The target is pantoate--beta-alanine ligase from Hyphomonas sp.

Target sequence, possibly a single domain of the enzyme: RRAAGAMFAALHRASVRLSQGALPSDVRPEAEAHLLRSGFRSVDYVALVDQDTLAALPDDAPIPPGTARLLGAAWLGRTRLIDNLSVTR

Starting minibinder sequence: MTDEEKIRAVAMEYGKEVAAAIKRIGRGNRRGIARAIRKLRRRYLERLFREFPNKRKLVKMRIDLPQILAQ

A model of the two together, with the target as the first chain:
């Protein structure tokens, strides 16, 4: 919660890029770097799944039309923070 | 079955065990529930990391997912 703003900001920026057609393979490293610059010690994942099927989405194509769920988990010191939000195209 | 499908299946099993533990322990015993979930999570992560050592990020995400979707 203390860095909930930074986690949310990174995921929100990523979600906007994904909704505009950016590739997950480009966006994920950007989000991870954003988290590290914000003071997170390490990133466990930045991941995408289909909201309905929960299948992992491929990195090398824009997300399909519909709703995806963007997930992040990272360590701020000894605290592990997890957040998520929907991404619609 | 693909590794992803196997991991998803085990993570679903974990989610069911969490639900069963909450039911057995009782919602009012929040410390007992937290302890039980921590033990279950550790056990499932260790199992999945051993079987799928090259899929650590996917495993972590799949084990987190039941908690995320319950919100």
């Amino acid at each position: 919660r203390r860095a909930a703003g930074a986690m949310f900001a990174a995921l929100h920026r990523a979600s906007v890029r994904l909704s505009q057609g950016a590739l997950p393979s480009d966006v994920r490293p950007e989000a991870e770097a954003h988290l590290l610059r914000s003071g997170f010690r390490s990133v466990d994942y930045v991941a995408l799944v289909d909201q309905d099927t929960l299948a992992a989405l491929p990195d090398d194509a824009p997300i399909p039309p519909g709703t995806a769920r963007l997930l992040g988990a990272a360590w701020l010191g000894r605290t592990r923070l997890i957040d998520n939000l929907s991404v619609t195209r | 079955m693909t590794d992803e499908e196997k991991i998803r299946a085990v993570a679903m099993e974990y989610g069911k065990e969490v639900a069963a533990a909450i039911k057995r322990i009782g919602r009012g015993n929040r410390r007992g529930i937290a302890r039980a979930i921590r033990k279950l999570r550790r056990r499932y992560l260790e199992r999945l990391f051993r079987e799928f050592p090259n899929k650590r990020k996917l495993v972590k995400m799949r084990i987190d997912l039941p908690q995320i979707l319950a919100q």

All structures here are computed, and the effect of each change is inferred from a model's assessment of the interface, not from measurement.

## Candidate 1: Asp64Glu

The starting design is the first template, the best design so far against which a candidate is judged. Asp64Glu lengthens an acid on the binder's third helix that hydrogen-bonds to target Tyr45, lies against Tyr45 and Ile82, and forms a salt bridge with Arg80. Predicted affinity decreases sharply. The model cannot place the binder with confidence, and since the charge is preserved, the reach of the side chain probably matters.

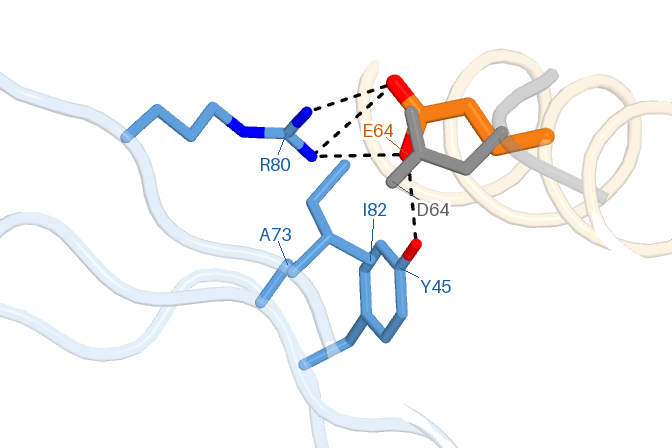
Asp64Glu near target Tyr45, Arg80 and Ile82, with the old side chain gray, the new one orange and target residues blue. In every panel, a dashed line is a polar contact in that particular model; some don't hold up in repeat predictions, and the text doesn't count them.

## Candidate 2: Arg41Lys

Arg41Lys alters a residue of the binder's second helix that lies close to the like-charged target Arg80. The modelled interaction is essentially unchanged, and the template stays. Lysine leaves a positive charge beside Arg80, so any repulsion presumably persists. Binder Arg8 loses its hydrogen bond to the backbone of target Thr53 at no evident cost.

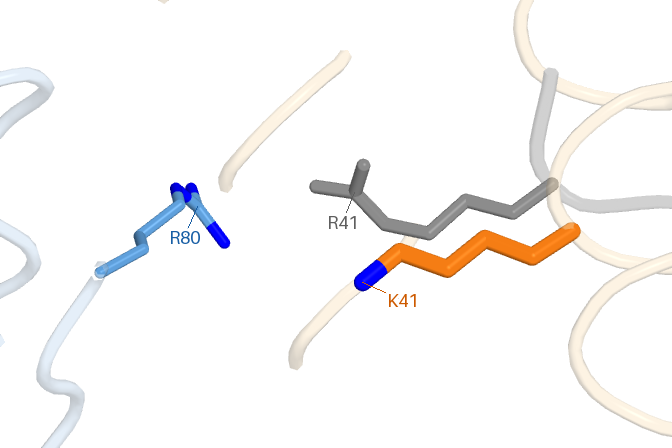
Arg41Lys beside target Arg80.

## Candidate 3: Ile68Phe

Ile68, on the binder's third helix, rests on the target strand residues Leu71, Ile82 and Asn84. With Ile68Phe, the design underperforms in silico. The ring keeps those partners and adds Asp83, while binder Gln67 gains contact with target Ile82 and binder Asp64 loses it. The extra bulk may disturb the seating of the aspartate.

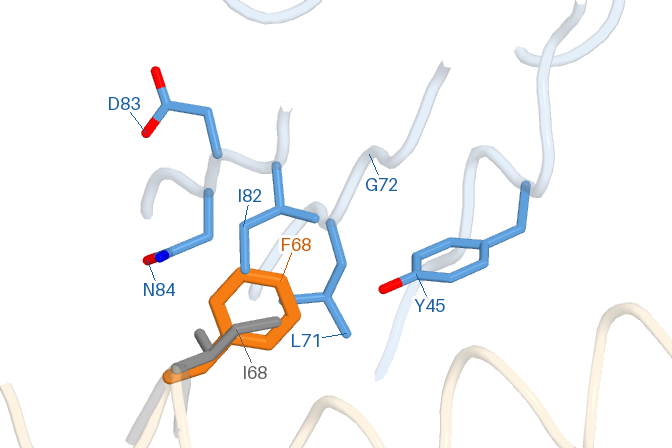
Ile68Phe with target Leu71, Ile82, Asp83 and Asn84.

## Candidate 4: Leu65Trp

Leu65Trp enlarges a third-helix residue of the binder that touches target Leu71. The change is predicted to weaken binding. Tryptophan reaches Val49 and Leu54 as well as Leu71, and binder Glu4 meets target Ala56. However, binder Met61, Ile68 and Leu69 lose contact with target Leu71, Asn84 and Leu54, respectively, which suggests that the indole gains its contacts at its neighbours' expense.

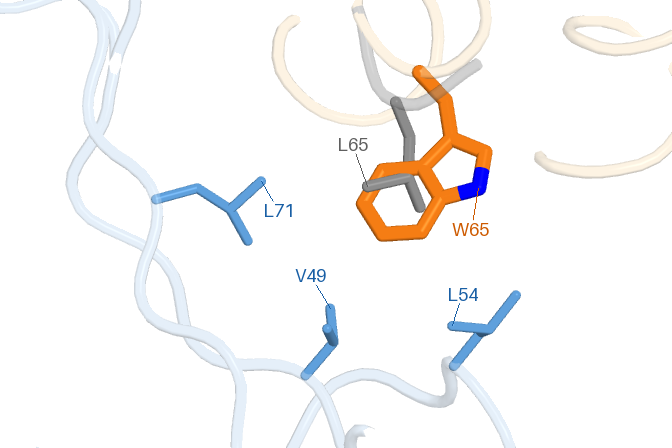
Leu65Trp among target Val49, Leu54 and Leu71.

## Candidate 5: Met61Leu

Met61Leu replaces a third-helix methionine of the binder that nestles against Tyr45, Val49 and Leu71 on the target's strands. This candidate is far inferior by the score, and no reliable binding arrangement emerges. Both residues are hydrophobic, so shape is the likely issue: branched leucine may be unable to follow the surface as a slender, flexible methionine does.

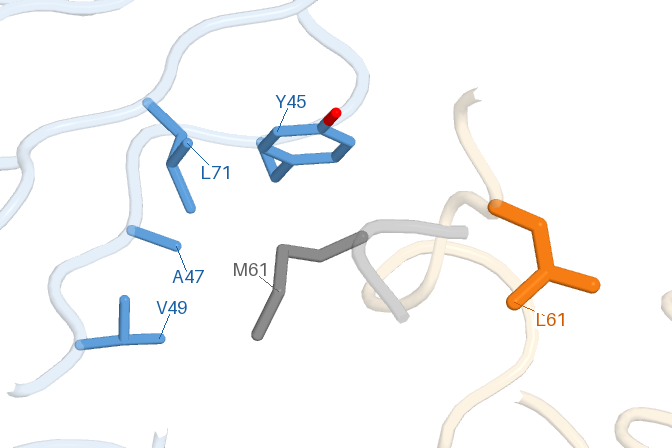
Met61Leu laid onto the template's pose, with target Tyr45, Ala47, Val49 and Leu71.

## Candidate 6: Asp64Pro

Asp64Pro puts proline in place of the binder aspartate that engages target Tyr45, Arg80 and Ile82. The modelled interaction gets much weaker, leaving the binder's position uncertain. Proline can supply neither the hydrogen bond nor the salt bridge, and its lack of a backbone amide hydrogen may also unsettle the helix.

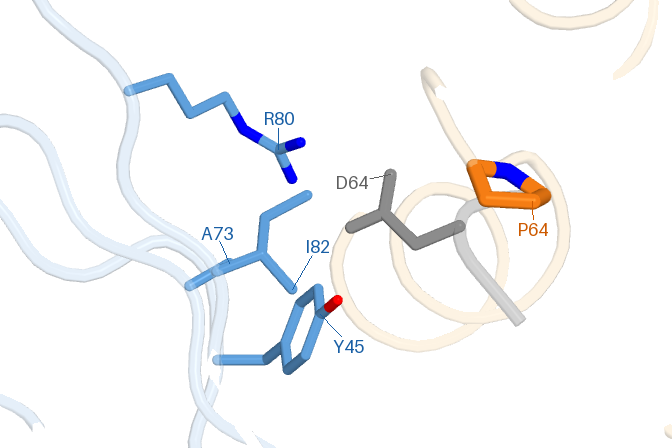
Asp64Pro superimposed on the template's pose near target Tyr45, Arg80 and Ile82.

## Candidate 7: Asp64Tyr

Asp64Tyr brings an aromatic ring to the binder site that bonds with target Tyr45 and Arg80. Predicted affinity falls steeply, and the model settles on no dependable complex. Tyrosine can form hydrogen bonds, but its hydroxyl is uncharged and far from the backbone, probably a poor substitute for a short carboxylate.

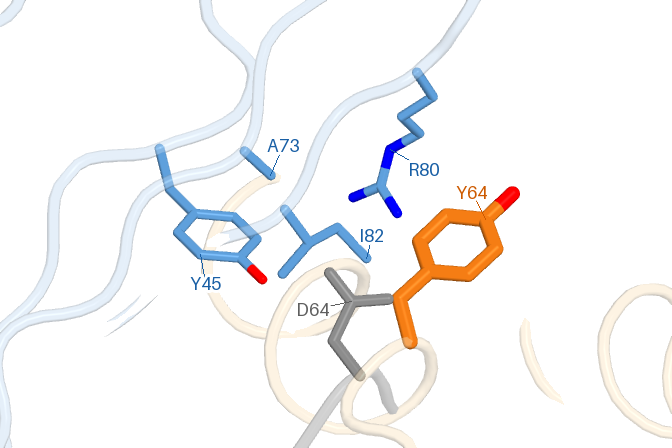
Asp64Tyr overlaid on the template's pose, with target Tyr45, Ala73, Arg80 and Ile82.

## Candidate 8: Leu65Arg

Leu65Arg introduces a positive charge where the binder's leucine meets target Leu71. The candidate underperforms badly in silico and has no trustworthy docked structure. A guanidinium group is costly to strip of water, and this nonpolar patch likely offers little in return.

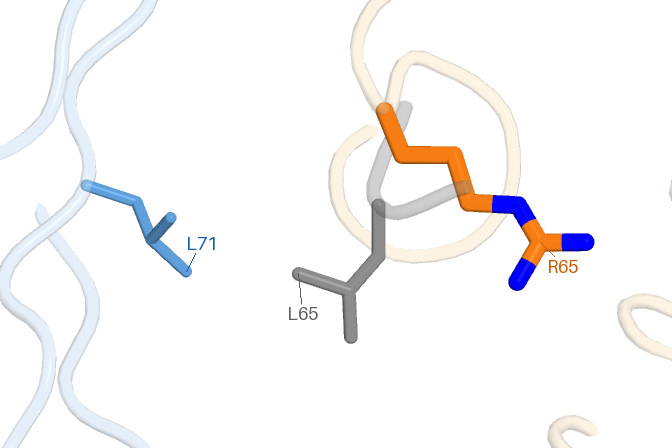
Leu65Arg placed on the template's pose beside target Leu71.

## Candidate 9: Leu65Phe

Leu65Phe offers a phenyl ring in place of the binder leucine that contacts target Leu71. It is predicted to weaken binding greatly, and the binder's placement becomes unreliable. Hydrophobicity alone appears insufficient here, with leucine's shape suiting the site better than either ring. The contacts do not explain why phenylalanine fares worse than the larger tryptophan.

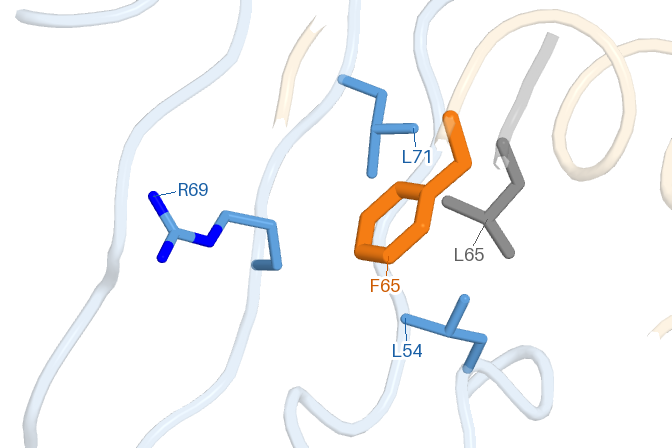
Leu65Phe near target Leu54, Arg69 and Leu71.

## Candidate 10: Met61Tyr

Met61Tyr exchanges the binder side chain spanning target Tyr45, Val49 and Leu71 for an aromatic one. By the score, the result is greatly inferior. Tyrosine retains Tyr45 and touches Ala47, but loses both Val49 and Leu71. Together with the leucine variant, this suggests that the site depends on methionine's combination of length and flexibility.

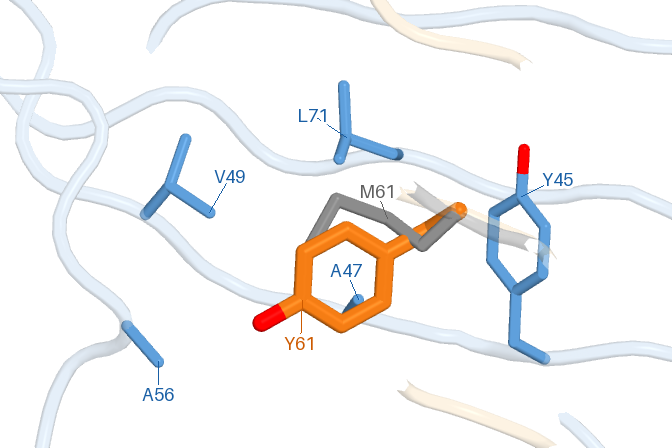
Met61Tyr with target Tyr45, Ala47, Val49 and Leu71.

## Candidate 11: Asp64Asn

Asp64Asn converts the binder carboxylate facing target Tyr45 and Arg80 into an amide. Predicted affinity decreases drastically, with no well-defined complex. Asparagine is nearly the same size and can still form hydrogen bonds, so the negative charge is probably essential. Read alongside the glutamate variant, this points to a need for both charge and short reach.

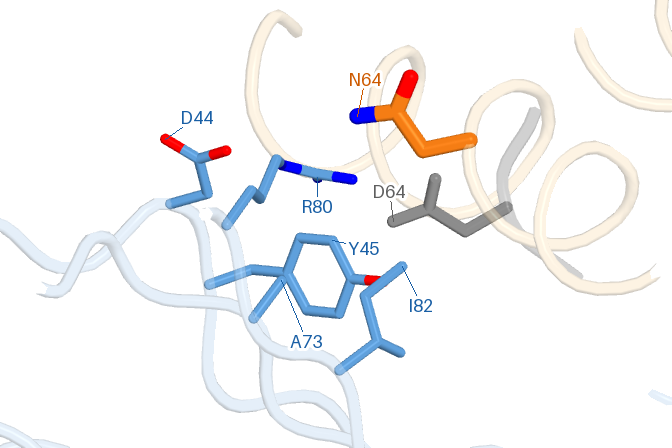
Asp64Asn laid onto the template's pose near target Asp44, Tyr45, Arg80 and Ile82.

## Candidate 12: Asp64Met

Asp64Met substitutes a flexible, nonpolar chain for the binder aspartate that lies against target Tyr45 and Ile82 and pairs with Arg80. The modelled interaction becomes far weaker, and the docking is again uncertain. Methionine could in principle cover the two hydrophobic residues, but that apparently cannot replace the polar bonds.

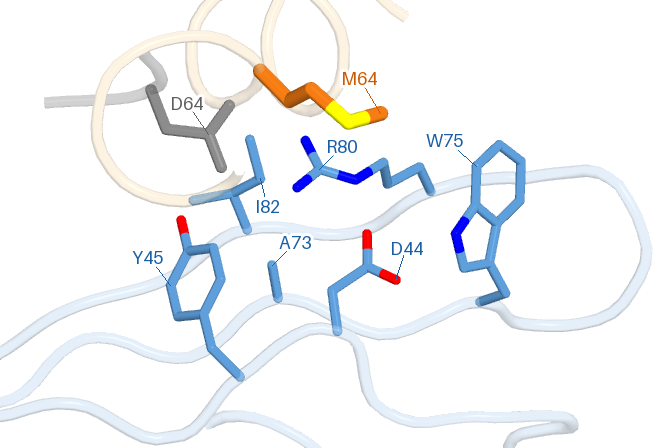
Asp64Met superimposed on the template's pose, with target Tyr45, Trp75, Arg80 and Ile82.

## Candidate 13: Lys60Tyr

Lys60, on the binder's third helix, lies along target Asp44 and Tyr45 and forms a salt bridge with Asp44. Lys60Tyr performs about as well as the template in silico and is not adopted. Tyrosine touches both residues without the salt bridge. Either that charge pair contributes little, or the ring's packing makes up for it.

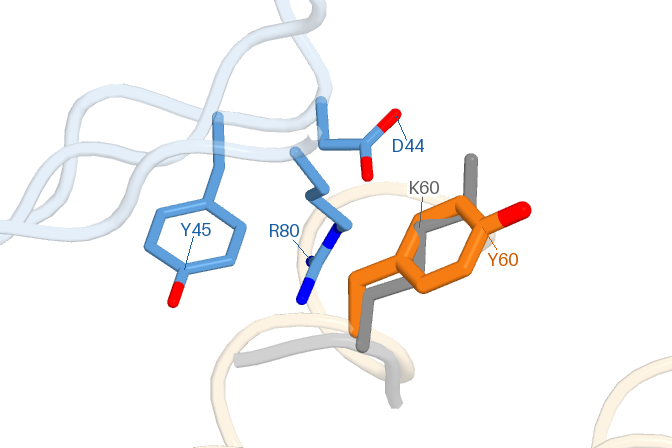
Lys60Tyr near target Asp44, Tyr45 and Arg80.

## Candidate 14: Arg62Tyr

Arg62Tyr alters a third-helix residue of the binder that hydrogen-bonds to the backbone of Leu54, in a target loop. Predicted affinity increases greatly, and this candidate becomes the template. Tyrosine bonds to the backbone of both Leu54 and Ala56, as a hydroxyl able to donate and accept can do. Binder Arg8 and Leu65 now rest on target Leu54, and binder Glu4 on target Ala56, although Arg8 gives up its bond to target Thr53. The rigid ring plausibly seats the binder more closely against the loop.

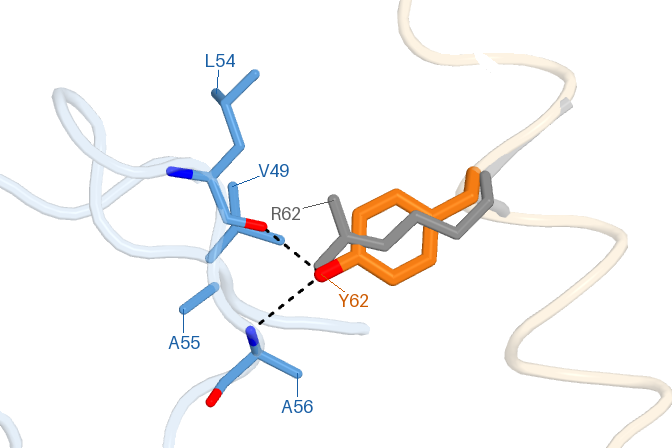
Arg62Tyr with target Val49, Leu54, Ala55 and Ala56.

## Candidate 15: Arg41Lys

Arg41Lys is now made in the Tyr62 template, where binder Arg41 still sits near target Arg80. The two designs are comparable by the score, so arginine is retained. As before, the like charges remain close together. Neither test reveals what removing the charge would do.

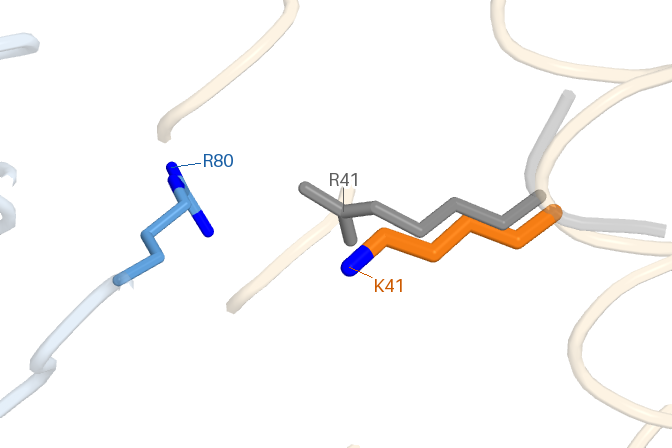
Arg41Lys next to target Arg80.

## Candidate 16: Lys60Arg

Lys60Arg puts another basic residue in place of the binder lysine that touches target Asp44 and Tyr45 and pairs with Asp44. The candidate strongly underperforms in silico. Arginine keeps only Tyr45, and binder Lys57 loses its salt bridge to target Glu32, while binder Arg8 gains contact with target Ala55. Tyrosine was tolerated in the earlier template without a salt bridge, so the loss of all contact with Asp44 may matter more than charge pairing.

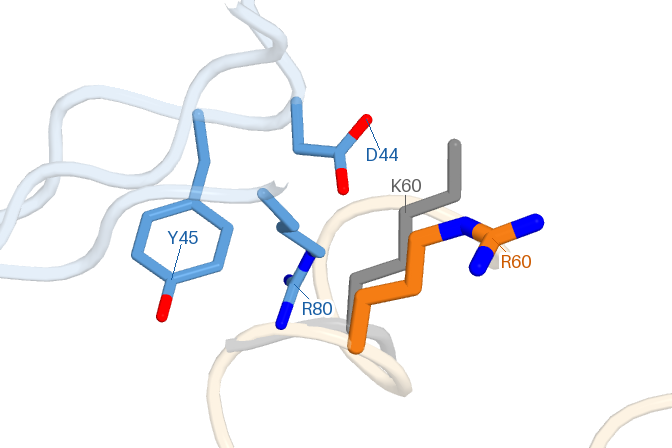
Lys60Arg near target Asp44, Tyr45 and Arg80.

## Candidate 17: Leu65Glu

Leu65Glu places an acid at a binder position that now contacts both Leu54 and Leu71 of the target. A severe weakening of binding is predicted, and the model finds no convincing arrangement. Burying a carboxylate between two leucines is likely unfavourable, consistent with a site that accepts neither sign of charge.

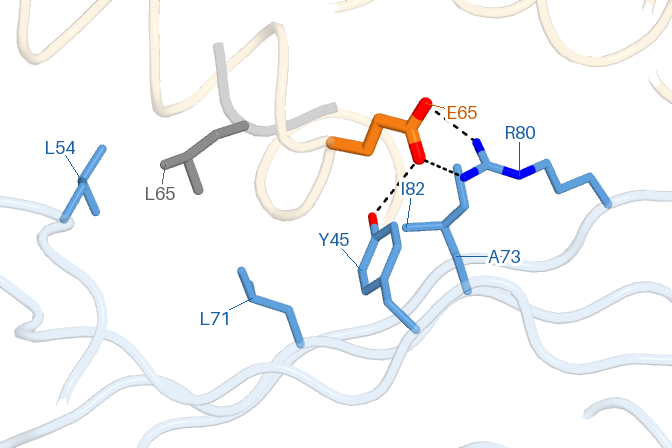
Leu65Glu with target Tyr45, Leu54, Leu71 and Ile82.

## Candidate 18: Pro66Phe

Pro66Phe replaces a proline in the binder's third helix that makes no consistent contact with the target. The modelled interaction gets stronger, and the change joins Tyr62 in the template. Phenylalanine settles against target Leu54. Binder Met61 and Ile68 lose contact with target Leu71, and the salt bridge from binder Lys57 to target Glu32 disappears. The gain may come from covering Leu54, from a more regular helix without proline, or from both.

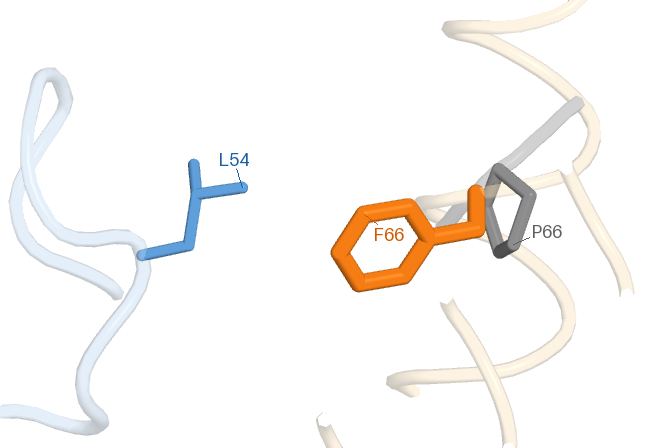
Pro66Phe beside target Leu54.

## Candidate 19: Lys57Asn

Lys57Asn shortens a third-helix residue of the binder that now only grazes target Asp44 and Tyr45. Predicted affinity holds roughly steady, and the template is kept. Asparagine contacts Asp44 and hydrogen-bonds to its backbone. Binder Met61 gains target Ala47, but binder Lys60 loses target Tyr45, so the gains and losses may cancel.

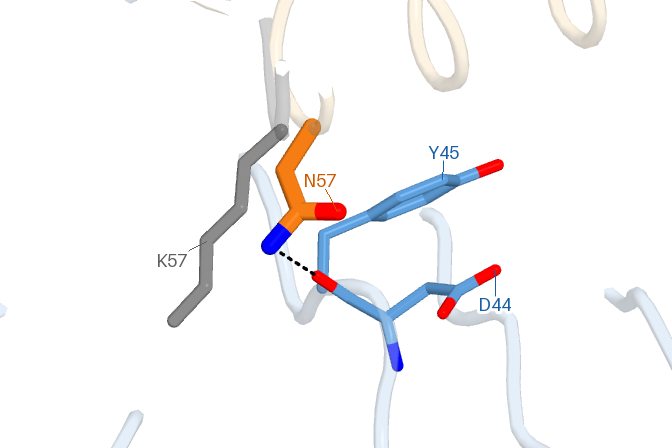
Lys57Asn with target Asp44 and Tyr45.

## The resulting design

The best design is candidate 18, carrying Arg62Tyr and Pro66Phe. It far outperforms the starting design in silico, and its interface is predicted with confidence.

Its sequence is: MTDEEKIRAVAMEYGKEVAAAIKRIGRGNRRGIARAIRKLRRRYLERLFREFPNKRKLVKMYIDLFQILAQ

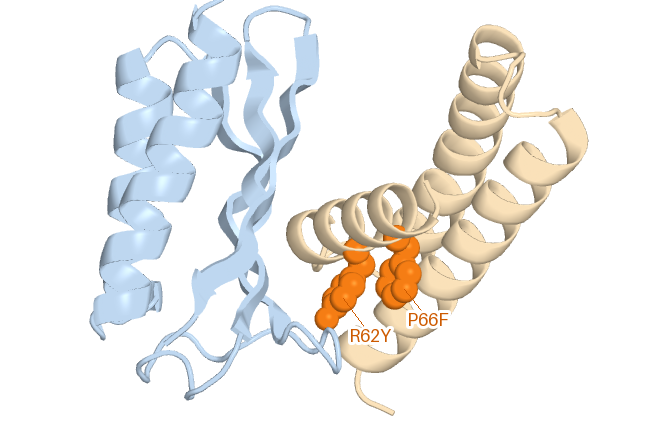
The whole final complex, with the target pale blue, the binder pale orange and the side chains that differ from the start as orange spheres.

## What the target wants from a binder

The predictions favour a helix that bridges the target's strands and the loop from Leu54 to Ala56. On the strands, they favour aspartate at binder position 64, short and charged, to engage target Tyr45 and Arg80. Position 61 suits flexible methionine against target Tyr45 and Val49, and position 65 suits leucine against target Leu54 and Leu71. Every replacement tried at these three positions lowers predicted affinity.

Both improvements arise at the loop. There the predictions favour tyrosine at binder position 62, hydrogen-bonding to the target backbone, and phenylalanine at 66, covering target Leu54. Glu4 and Arg8 from the binder's first helix also contact this loop, though neither was varied.

The periphery looks more tolerant, accepting lysine at binder position 41, asparagine at 57 and tyrosine at 60 without clear gain. The predictions disfavour charge at 65, aromatic rings at 61, 64, 65 and 68, and even the seemingly conservative Asp64Glu, Asp64Asn, Met61Leu and Lys60Arg. On this target, added bulk appears to help where it meets the loop without disturbing the fit on the strands.